# Shaping a minibinder against an anti-sigma factor antagonist

Our target is an anti-sigma factor antagonist from a Deltaproteobacteria bacterium. The site we will look at is mostly helical, with hydrophobic side chains bordered by polar and charged ones.

Here is the target sequence, possibly one domain of the full protein: MKLEIRKEGDVGIVKPMEKRLDAFVAFEFKEKLLELIKGGTQNVILDLEKVEFVDSSGLGAMVSALKATSRNGNLVLCNVTDEVKSVLELTRLYRIFDIASDLQEAKRTIEAYKRGEKQLK

And here is our starting minibinder, 90 residues long: DDREIRLTIDGLPVIVFVFPWPAGRDGPKPRYRLVIIAEVRLPDGRRELFVFIFDGVSEEDIEAKIKRVLRLLELYVDRGEPIEVNDVVN

Co-folded model of the target and the binder:
Amino acid sequence: MKLEIRKEGDVGIVKPMEKRLDAFVAFEFKEKLLELIKGGTQNVILDLEKVEFVDSSGLGAMVSALKATSRNGNLVLCNVTDEVKSVLELTRLYRIFDIASDLQEAKRTIEAYKRGEKQLK
Amino acid sequence: DDREIRLTIDGLPVIVFVFPWPAGRDGPKPRYRLVIIAEVRLPDGRRELFVFIFDGVSEEDIEAKIKRVLRLLELYVDRGEPIEVNDVVN
């Protein structure tokens, strides 16, 4: 799968370049996210700007990443498209994910967590 | 505990995540969050996505919660019986 990963300070920014996070790519997506987190990058922003569809496998990869970060860090989603937002609302997964409108808001959310100004959902 | 349990219903995935839940609020025993993600095939051939979220589950209740969700999904698949699609069951 096509996936962009960059670091800004102690934050990993992960951007899937796929229109679909489905069973075809979900295993590699999950493995790359977990490798980043277990490698010491504890704060992750998942930039979903390009993602227009997600199935159960894609959601599973995202929940796996949330679980992996919950021990010592944070996961924030940003740039969520209307299509993916509808799925998160229908499944009520919006209750457990931090969702920011854009990358700058996602960074502010992580900084708020690091300062103890925000608590896990 | 960071368990992931992978199952299938009619060849479609069911994934169960078990998260630690903060101890102390509900006593000294460990508690968990369960997230169950399932894709099922309806009788008319359409696929439908379900997610179930349970918070504060005791260790001894985990298996019962999973079994209850699986039964509800199987009834939905077999008979089209509606599931109340809330993240809390019971």
């Amino acid at each position: 799968m096509k996936l962009e990963i960059r670091k800004e300070g102690d934050v990993g920014i992960v951007k899937p370049m796929e229109k679909r996070l489905d069973a075809f790519v979900a295993f590699e997506f999950k493995e790359k996210l977990l490798e980043l987190i277990k490698g010491g990058t504890q704060n992750v922003i998942l930039d979903l700007e390009k993602v227009e569809f997600v199935d159960s496998s894609g959601l599973g990869a995202m929940v796996s990443a949330l679980k992996a970060t919950s021990r010592n860090g944070n996961l924030v989603l940003c740039n969520v498209t209307d299509e993916v937002k509808s799925v998160l609302e229908l499944t009520r997964l919006y209750r457990i994910f931090d969702i920011a409108s854009d990358l700058q808001e996602a960074k502010r959310t992580i900084e708020a967590y690091k300062r103890g100004e925000k608590q896990l959902k | 505990d960071d368990r992931e349990i992978r199952l299938t219903i009619d060849g479609l995935p069911v994934i169960v995540f078990v998260f630690p839940w903060p101890a102390g609020r509900d006593g000294p025993k460990p508690r968990y969050r369960l997230v169950i993600i399932a894709e099922v095939r309806l009788p008319d051939g359409r696929r439908e996505l379900f997610v179930f979220i349970f918070d504060g589950v005791s260790e001894e209740d985990i298996e019962a919660k999973i079994k209850r969700v699986l039964r509800l999904l199987e009834l939905y698949v077999d008979r089209g019986e509606p599931i109340e699609v809330n993240d809390v069951v019971n």

The binder lays a four-stranded sheet across a surface running from the target's Lys30 and Lys67, past Val63 and Leu59, to Leu93 and Ile96. Every structure and binding change you will see is computed, not measured. Each step starts from the best design so far, and swaps are always in the binder.

## The binder's sheet and its margins

We begin with D55N, on strand 4, where the binder's Asp55 has no lasting contact with the target. The swap makes predicted binding essentially no different, so we keep the starting design. Asparagine finds no partner either, which suggests this charge matters little here.

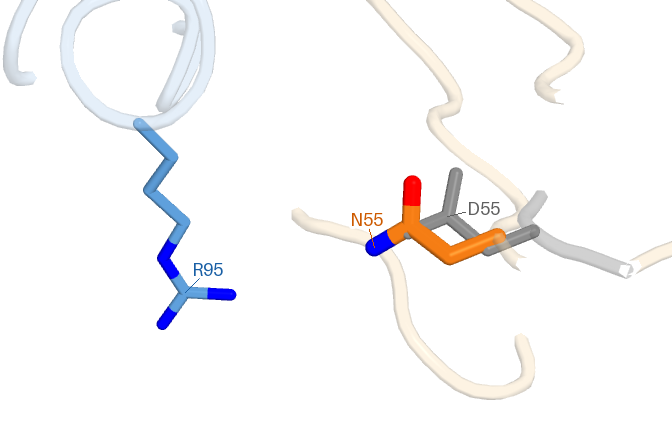
D55N near the target's Arg95, with the old side chain in gray, the new one in orange and target residues in blue. Here and below, any dashes link polar atoms that lie close in one sampled model; only those that persist from model to model count as bonds in the text.

Next comes L49R. Leu49, also on strand 4, rests against the target's Ser56, Leu59 and Thr91. The modelled outcome is a less stable complex. Arginine still reaches Ser56 and Leu59 but loses Thr91, and the binder's Ile37 slips off Ser56. A long, charged side chain probably fits this partly hydrophobic spot less well than leucine.

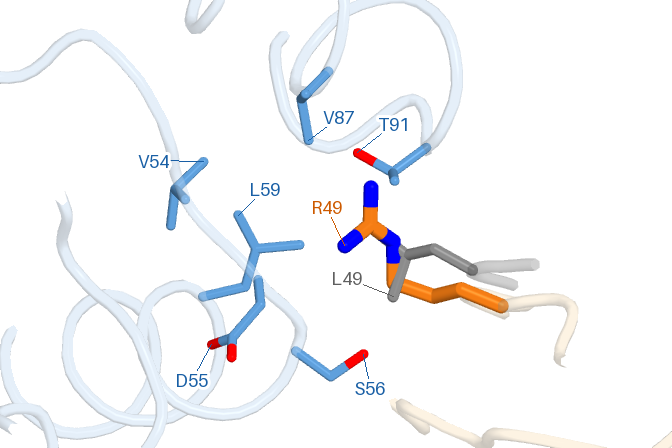
L49R with the target's Ser56, Leu59, Thr91 and their neighbors.

Now take F19L, R33E, L49F and I53V together. Phe19 lies on the target's Val63, Leu66 and Lys67, while Arg33 touches Ile96 and hydrogen-bonds to the Lys121 backbone. Leu49 sits as before, and Ile53 covers Leu93 and Ile96. We drop this variant, as it is predicted to bind far worse. No reliable pose emerges. Resizing hydrophobic side chains while reversing a charge may disrupt the fit, but we cannot single out a swap.

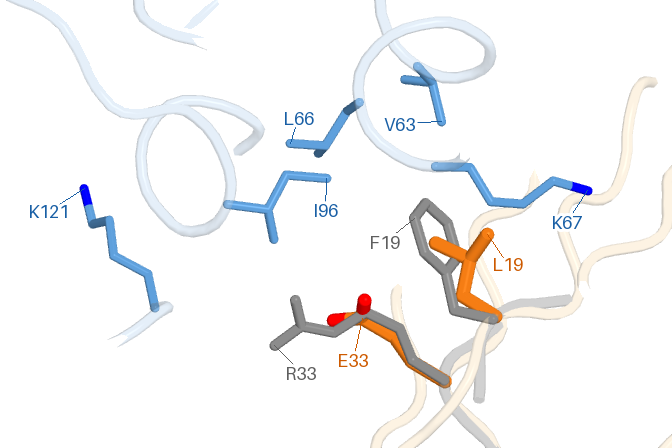
F19L and R33E laid onto the earlier design's pose, with the target's Val63, Leu66, Lys67, Ile96 and Lys121.

V18E changes a strand 2 valine that only grazes the target's Lys67. The computed change in binding is negligible, and valine stays. The new glutamate hydrogen-bonds to Lys67 through its backbone, and the binder's Asp55 pairs with the target's Arg95, but the binder's Asp2 loses its own bond to Lys67. New contacts need not add up to a gain.

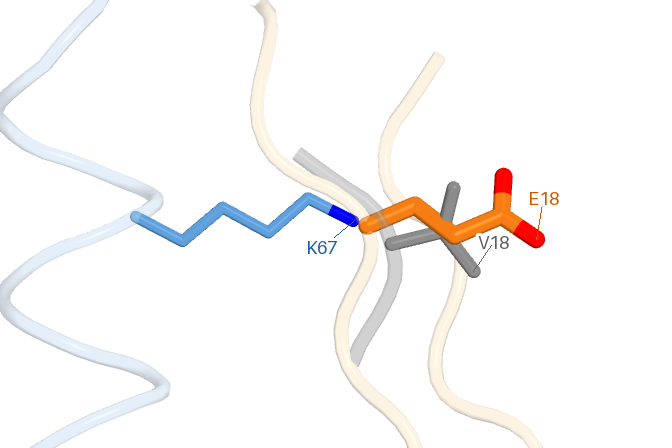
V18E beside the target's Lys67.

The following step pairs F19H with L49R, changing the ring over the target's Val63, Leu66 and Lys67 and the leucine over Leu59. Predicted binding falls far below that of the best design so far, with no dependable pose. L49R alone costs less, so the more polar histidine probably adds to the damage.

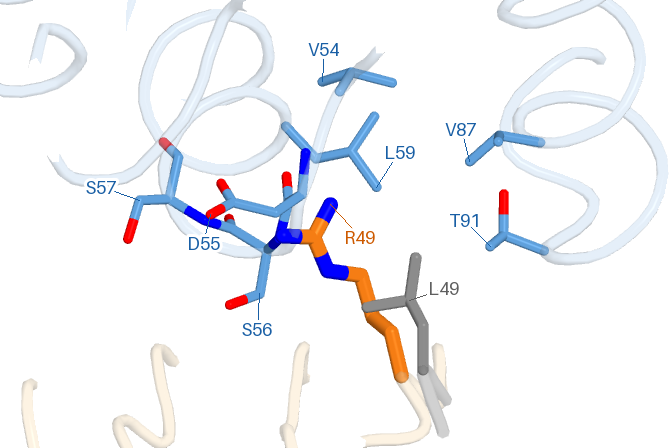
L49R laid onto the earlier design's pose, among target residues including Ser56, Leu59 and Thr91.

Here we examine V51T, where the strand 4 valine sits on the target's Thr91 and Leu93. Modelled binding is diminished. Threonine has nearly the same shape and touches the same residues, but it trades a methyl for a hydroxyl. The likely cost is burying a polar group against a hydrophobic surface.

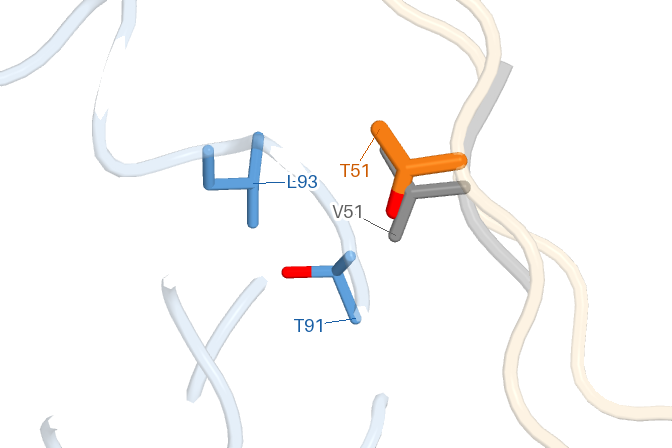
V51T against the target's Thr91 and Leu93.

## The binder's first strand and the surrounding positions

We turn to E4S with N86D. Glu4, on strand 1, forms a salt bridge with the target's Lys30, hydrogen-bonds to Ser64 and leans on Lys67. Asn86, in helix 2, has no regular partner. The pair makes predicted binding much weaker. Neither new residue holds on to the target. Serine's short reach and missing charge are the natural suspects, though N86D could contribute.

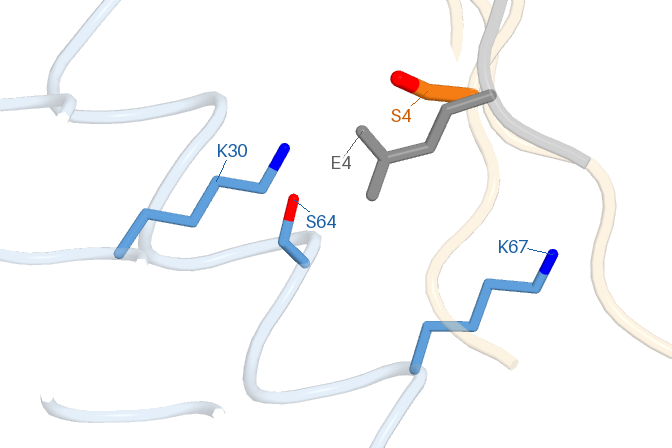
E4S with the target's Lys30, Ser64 and Lys67.

Then we have D2S, R3L, R33I and E39D. Asp2 makes a backbone hydrogen bond to the target's Lys67, which Arg3 just brushes. Arg33 reaches Ile96 and Lys121, and Glu39 hydrogen-bonds to Ser56 while sitting near the target's like-charged Asp55. The computed outcome is a greatly destabilized complex, whose arrangement is uncertain. Losing polar contacts at Arg33 and Glu39 could explain it, but the swaps are not separated.

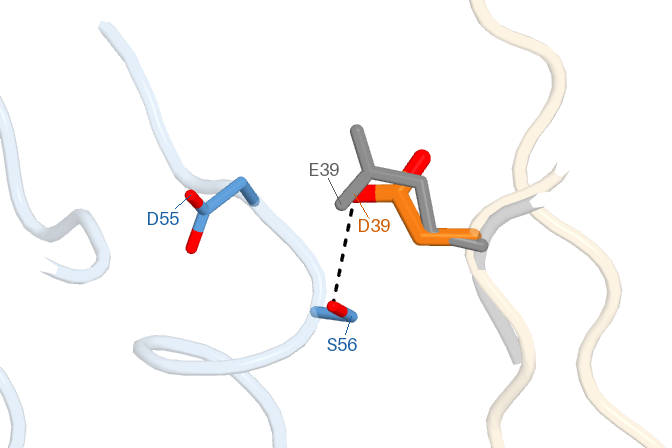
E39D with the target's Asp55 and Ser56.

With E4T, we change only the glutamate that engages the target's Lys30, Ser64 and Lys67. This variant is expected to bind worse, so we set it aside. Threonine merely skims Lys67, and the binder's Arg33 loses its bond to Lys121. This supports the idea that position 4 needs glutamate's length and charge.

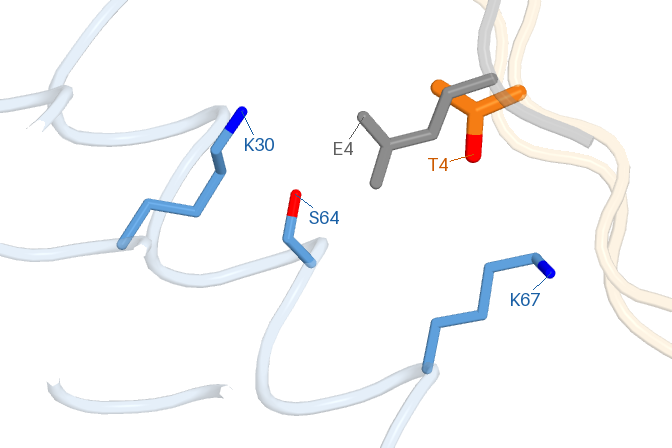
E4T with the target's Lys30, Ser64 and Lys67.

Consider L34I on strand 3 and E84R in a loop, where neither original residue steadily touches the target. Predicted binding increases, and this becomes the best design so far. The new residues stay out of contact too. Elsewhere, the binder's Ile53 gains packing on the target's Arg92, and Asp2 loses its bond to Lys67. The effect may be indirect, and we cannot credit either swap alone.

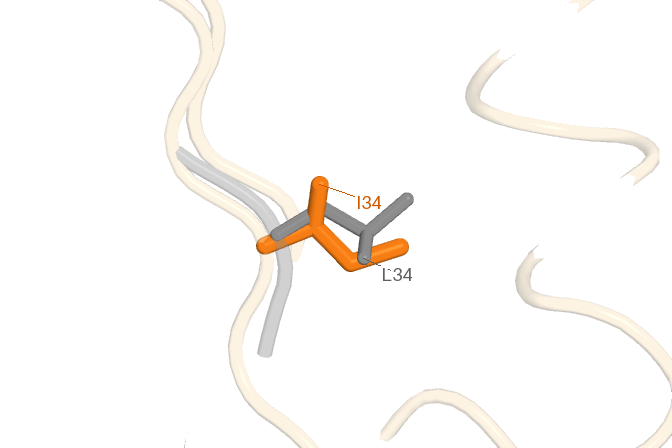
L34I, with no target residue close enough to draw.

On that new background we try E4F, replacing the glutamate that bonds to the target's Lys30 and Ser64. Modelled binding is far poorer than for the best design so far. Phenylalanine hardly meets Lys30, and the binder's Phe17 and Ile53 lose contact with Lys67 and Arg92, respectively. Bulk apparently cannot stand in for charge pairing and hydrogen bonding here.

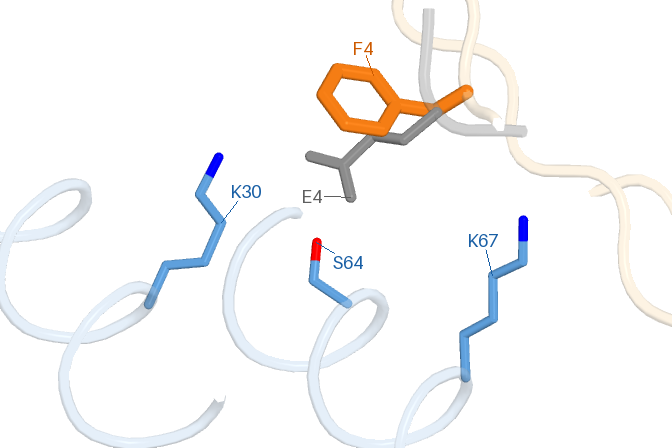
E4F with the target's Lys30, Ser64 and Lys67.

Now we examine D1M, at the very tip of the chain, where aspartate has no stable target contact. Predicted binding is enhanced, and we carry the swap forward. Methionine has no stable contact either, so the interface does not explain this gain.

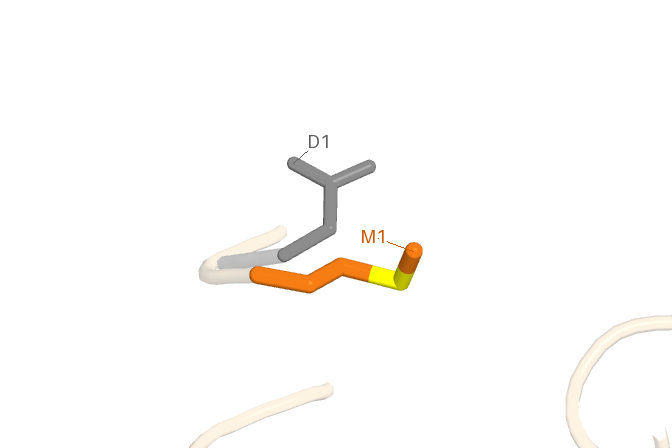
D1M, with no target residue near enough to show.

## The binder's helix, inner strands and loops

L70R and D78G both fall in helix 1, at positions that do not engage the target. Together they make computed binding weaker, and we leave them behind. Neither new residue reaches the target, although the binder's Asn86 gains a hydrogen bond to Arg92. Perhaps the fold suffers, since glycine tends to loosen helices and arginine replaces a hydrophobic residue.

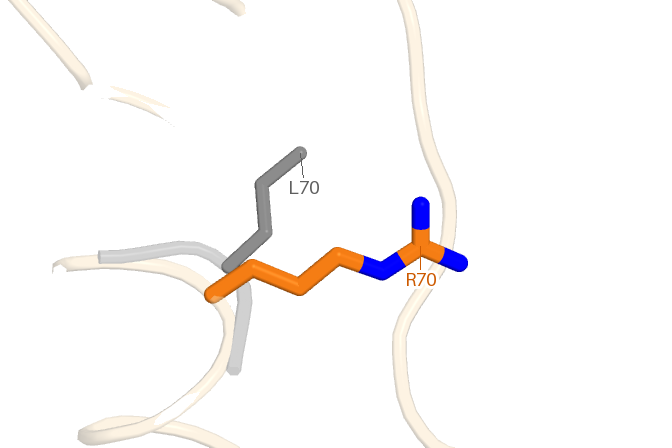
L70R, with no target residue within drawing range.

I37G removes the strand 3 side chain that lies against the target's Ser56 and Leu59. The predicted outcome is severe destabilization of the complex, with no trustworthy pose. Glycine probably leaves a hole in the interface, and its flexibility may also weaken the strand.

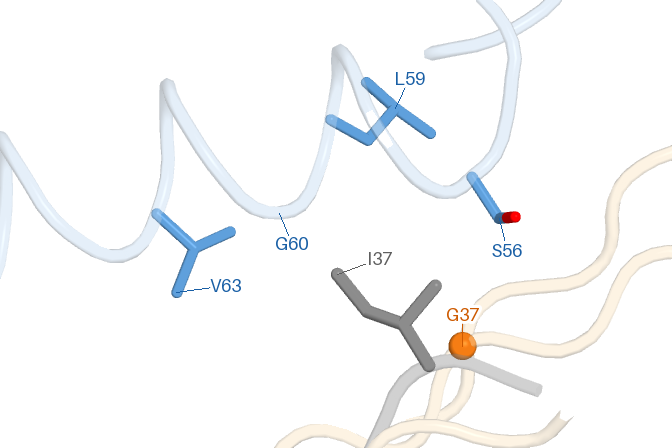
I37G with the target's Ser56, Leu59, Gly60 and Val63.

Next are R3W, P13S, R25F and V51L. Arg3, Pro13 and Arg25 lightly touch the target's Lys67, Ser56 and Leu120, respectively, while Val51 rests on Thr91 and Leu93. This variant is predicted to bind worse and is dropped. Leucine keeps valine's partners, tryptophan only grazes Lys67, and the serine and phenylalanine make no lasting contact. The binder's Phe19 loses Leu66 and its Pro22 loses Leu120, which may outweigh new packing of Trp21 on Lys121. No single swap can be blamed.

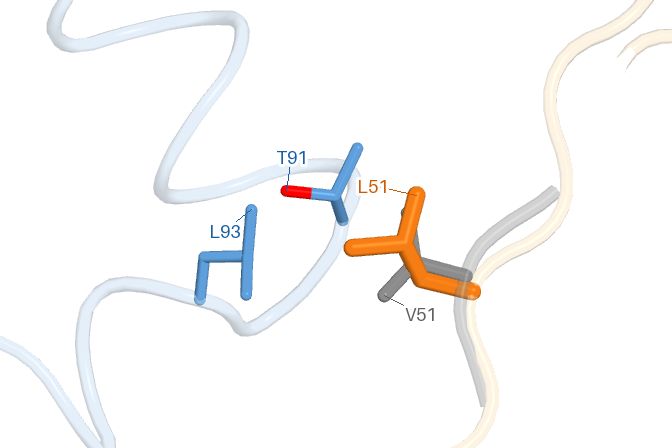
V51L against the target's Thr91 and Leu93.

Another step combines R6V, F19K, P20S and R33Y. Arg6 sits near the target's like-charged Lys30, Phe19 covers Leu66 and Lys67, Pro20 brushes Ser70, and Arg33 meets Ile96 and Lys121. Computed binding drops sharply, and the model cannot settle on a pose. Any relief of repulsion at Lys30 may be swamped by placing a lysine beside Lys67 and giving up Arg33, though that is only an inference.

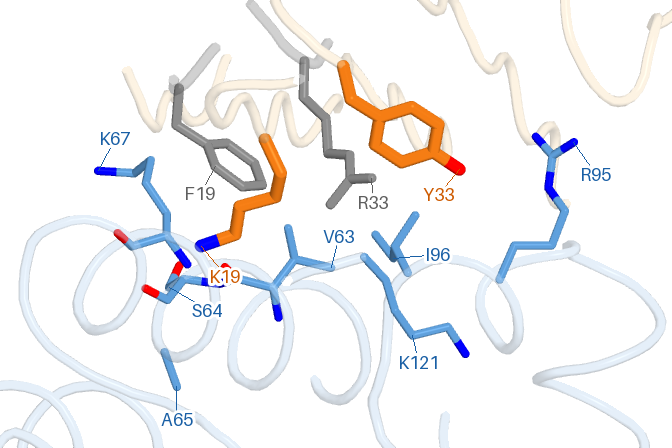
F19K and R33Y laid onto the earlier design's pose, with target residues including Val63, Lys67, Ile96 and Lys121.

Take D2E, G27N, I53L and E81S. Asp2 now only skims the target's Lys67, Ile53 lies on Arg92, Leu93 and Ile96, and the loop residues Gly27 and Glu81 have no steady partners. Predicted binding is better than that of the best design so far, so we keep the whole set. Glu2 forms a salt bridge with the target's Arg71, Leu53 retains only Ile96, and Asn27 and Ser81 remain out of contact. The binder's Glu4 adds a salt bridge to Lys67, Phe19 regains Val63, and Arg25 settles on Leu120. Glutamate's extra reach plausibly helps, but no variant isolates it.

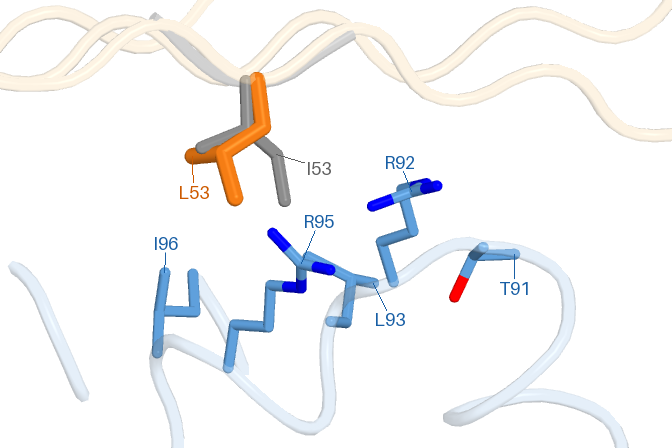
I53L with the target's Thr91, Arg92, Leu93, Arg95 and Ile96.

## What this target wants

That last variant is the best overall, carrying D1M, D2E, G27N, L34I, I53L, E81S and E84R. It has a confidently modelled interface and is predicted to bind far better than the start.

Here is its sequence: MEREIRLTIDGLPVIVFVFPWPAGRDNPKPRYRIVIIAEVRLPDGRRELFVFLFDGVSEEDIEAKIKRVLRLLELYVDRGSPIRVNDVVN

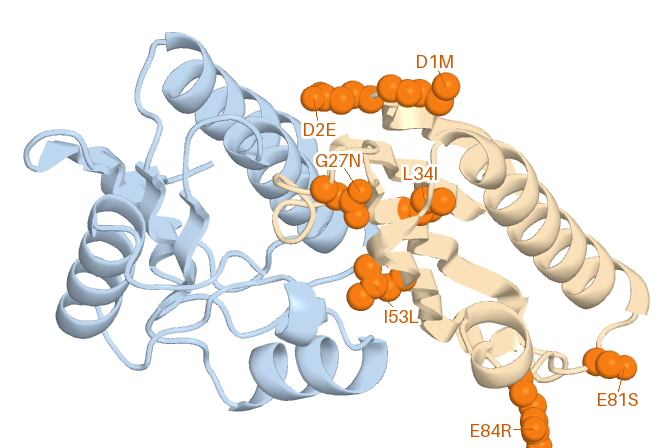
The final complex, with the target in pale blue, the binder in pale orange and side chains that differ from the start as orange spheres.

The predictions favor a hydrophobic sheet face. The binder's Phe17, Phe19 and Val35 cover the target's surface around Val63, Ile37 and Leu49 meet Leu59, Val51 rests on Leu93, and Leu53 on Ile96. Single swaps support keeping nonpolar side chains at 37, 49 and 51. The case for an aromatic ring at 19 comes only from combined swaps.

At the rim, they favor long, charged side chains. The clearest is the binder's Glu4, which engages the target's Lys30, Ser64 and Lys67. Less certain are Glu2 opposite Arg71, Glu39 at Ser56, and Arg33 reaching Ile96 and the Lys121 backbone. Some gains arise away from the interface and remain unexplained.

What the predictions warn against is removing the side chain at 37, putting charge or a hydroxyl into the hydrophobic face, and replacing Glu4 with something short or aromatic.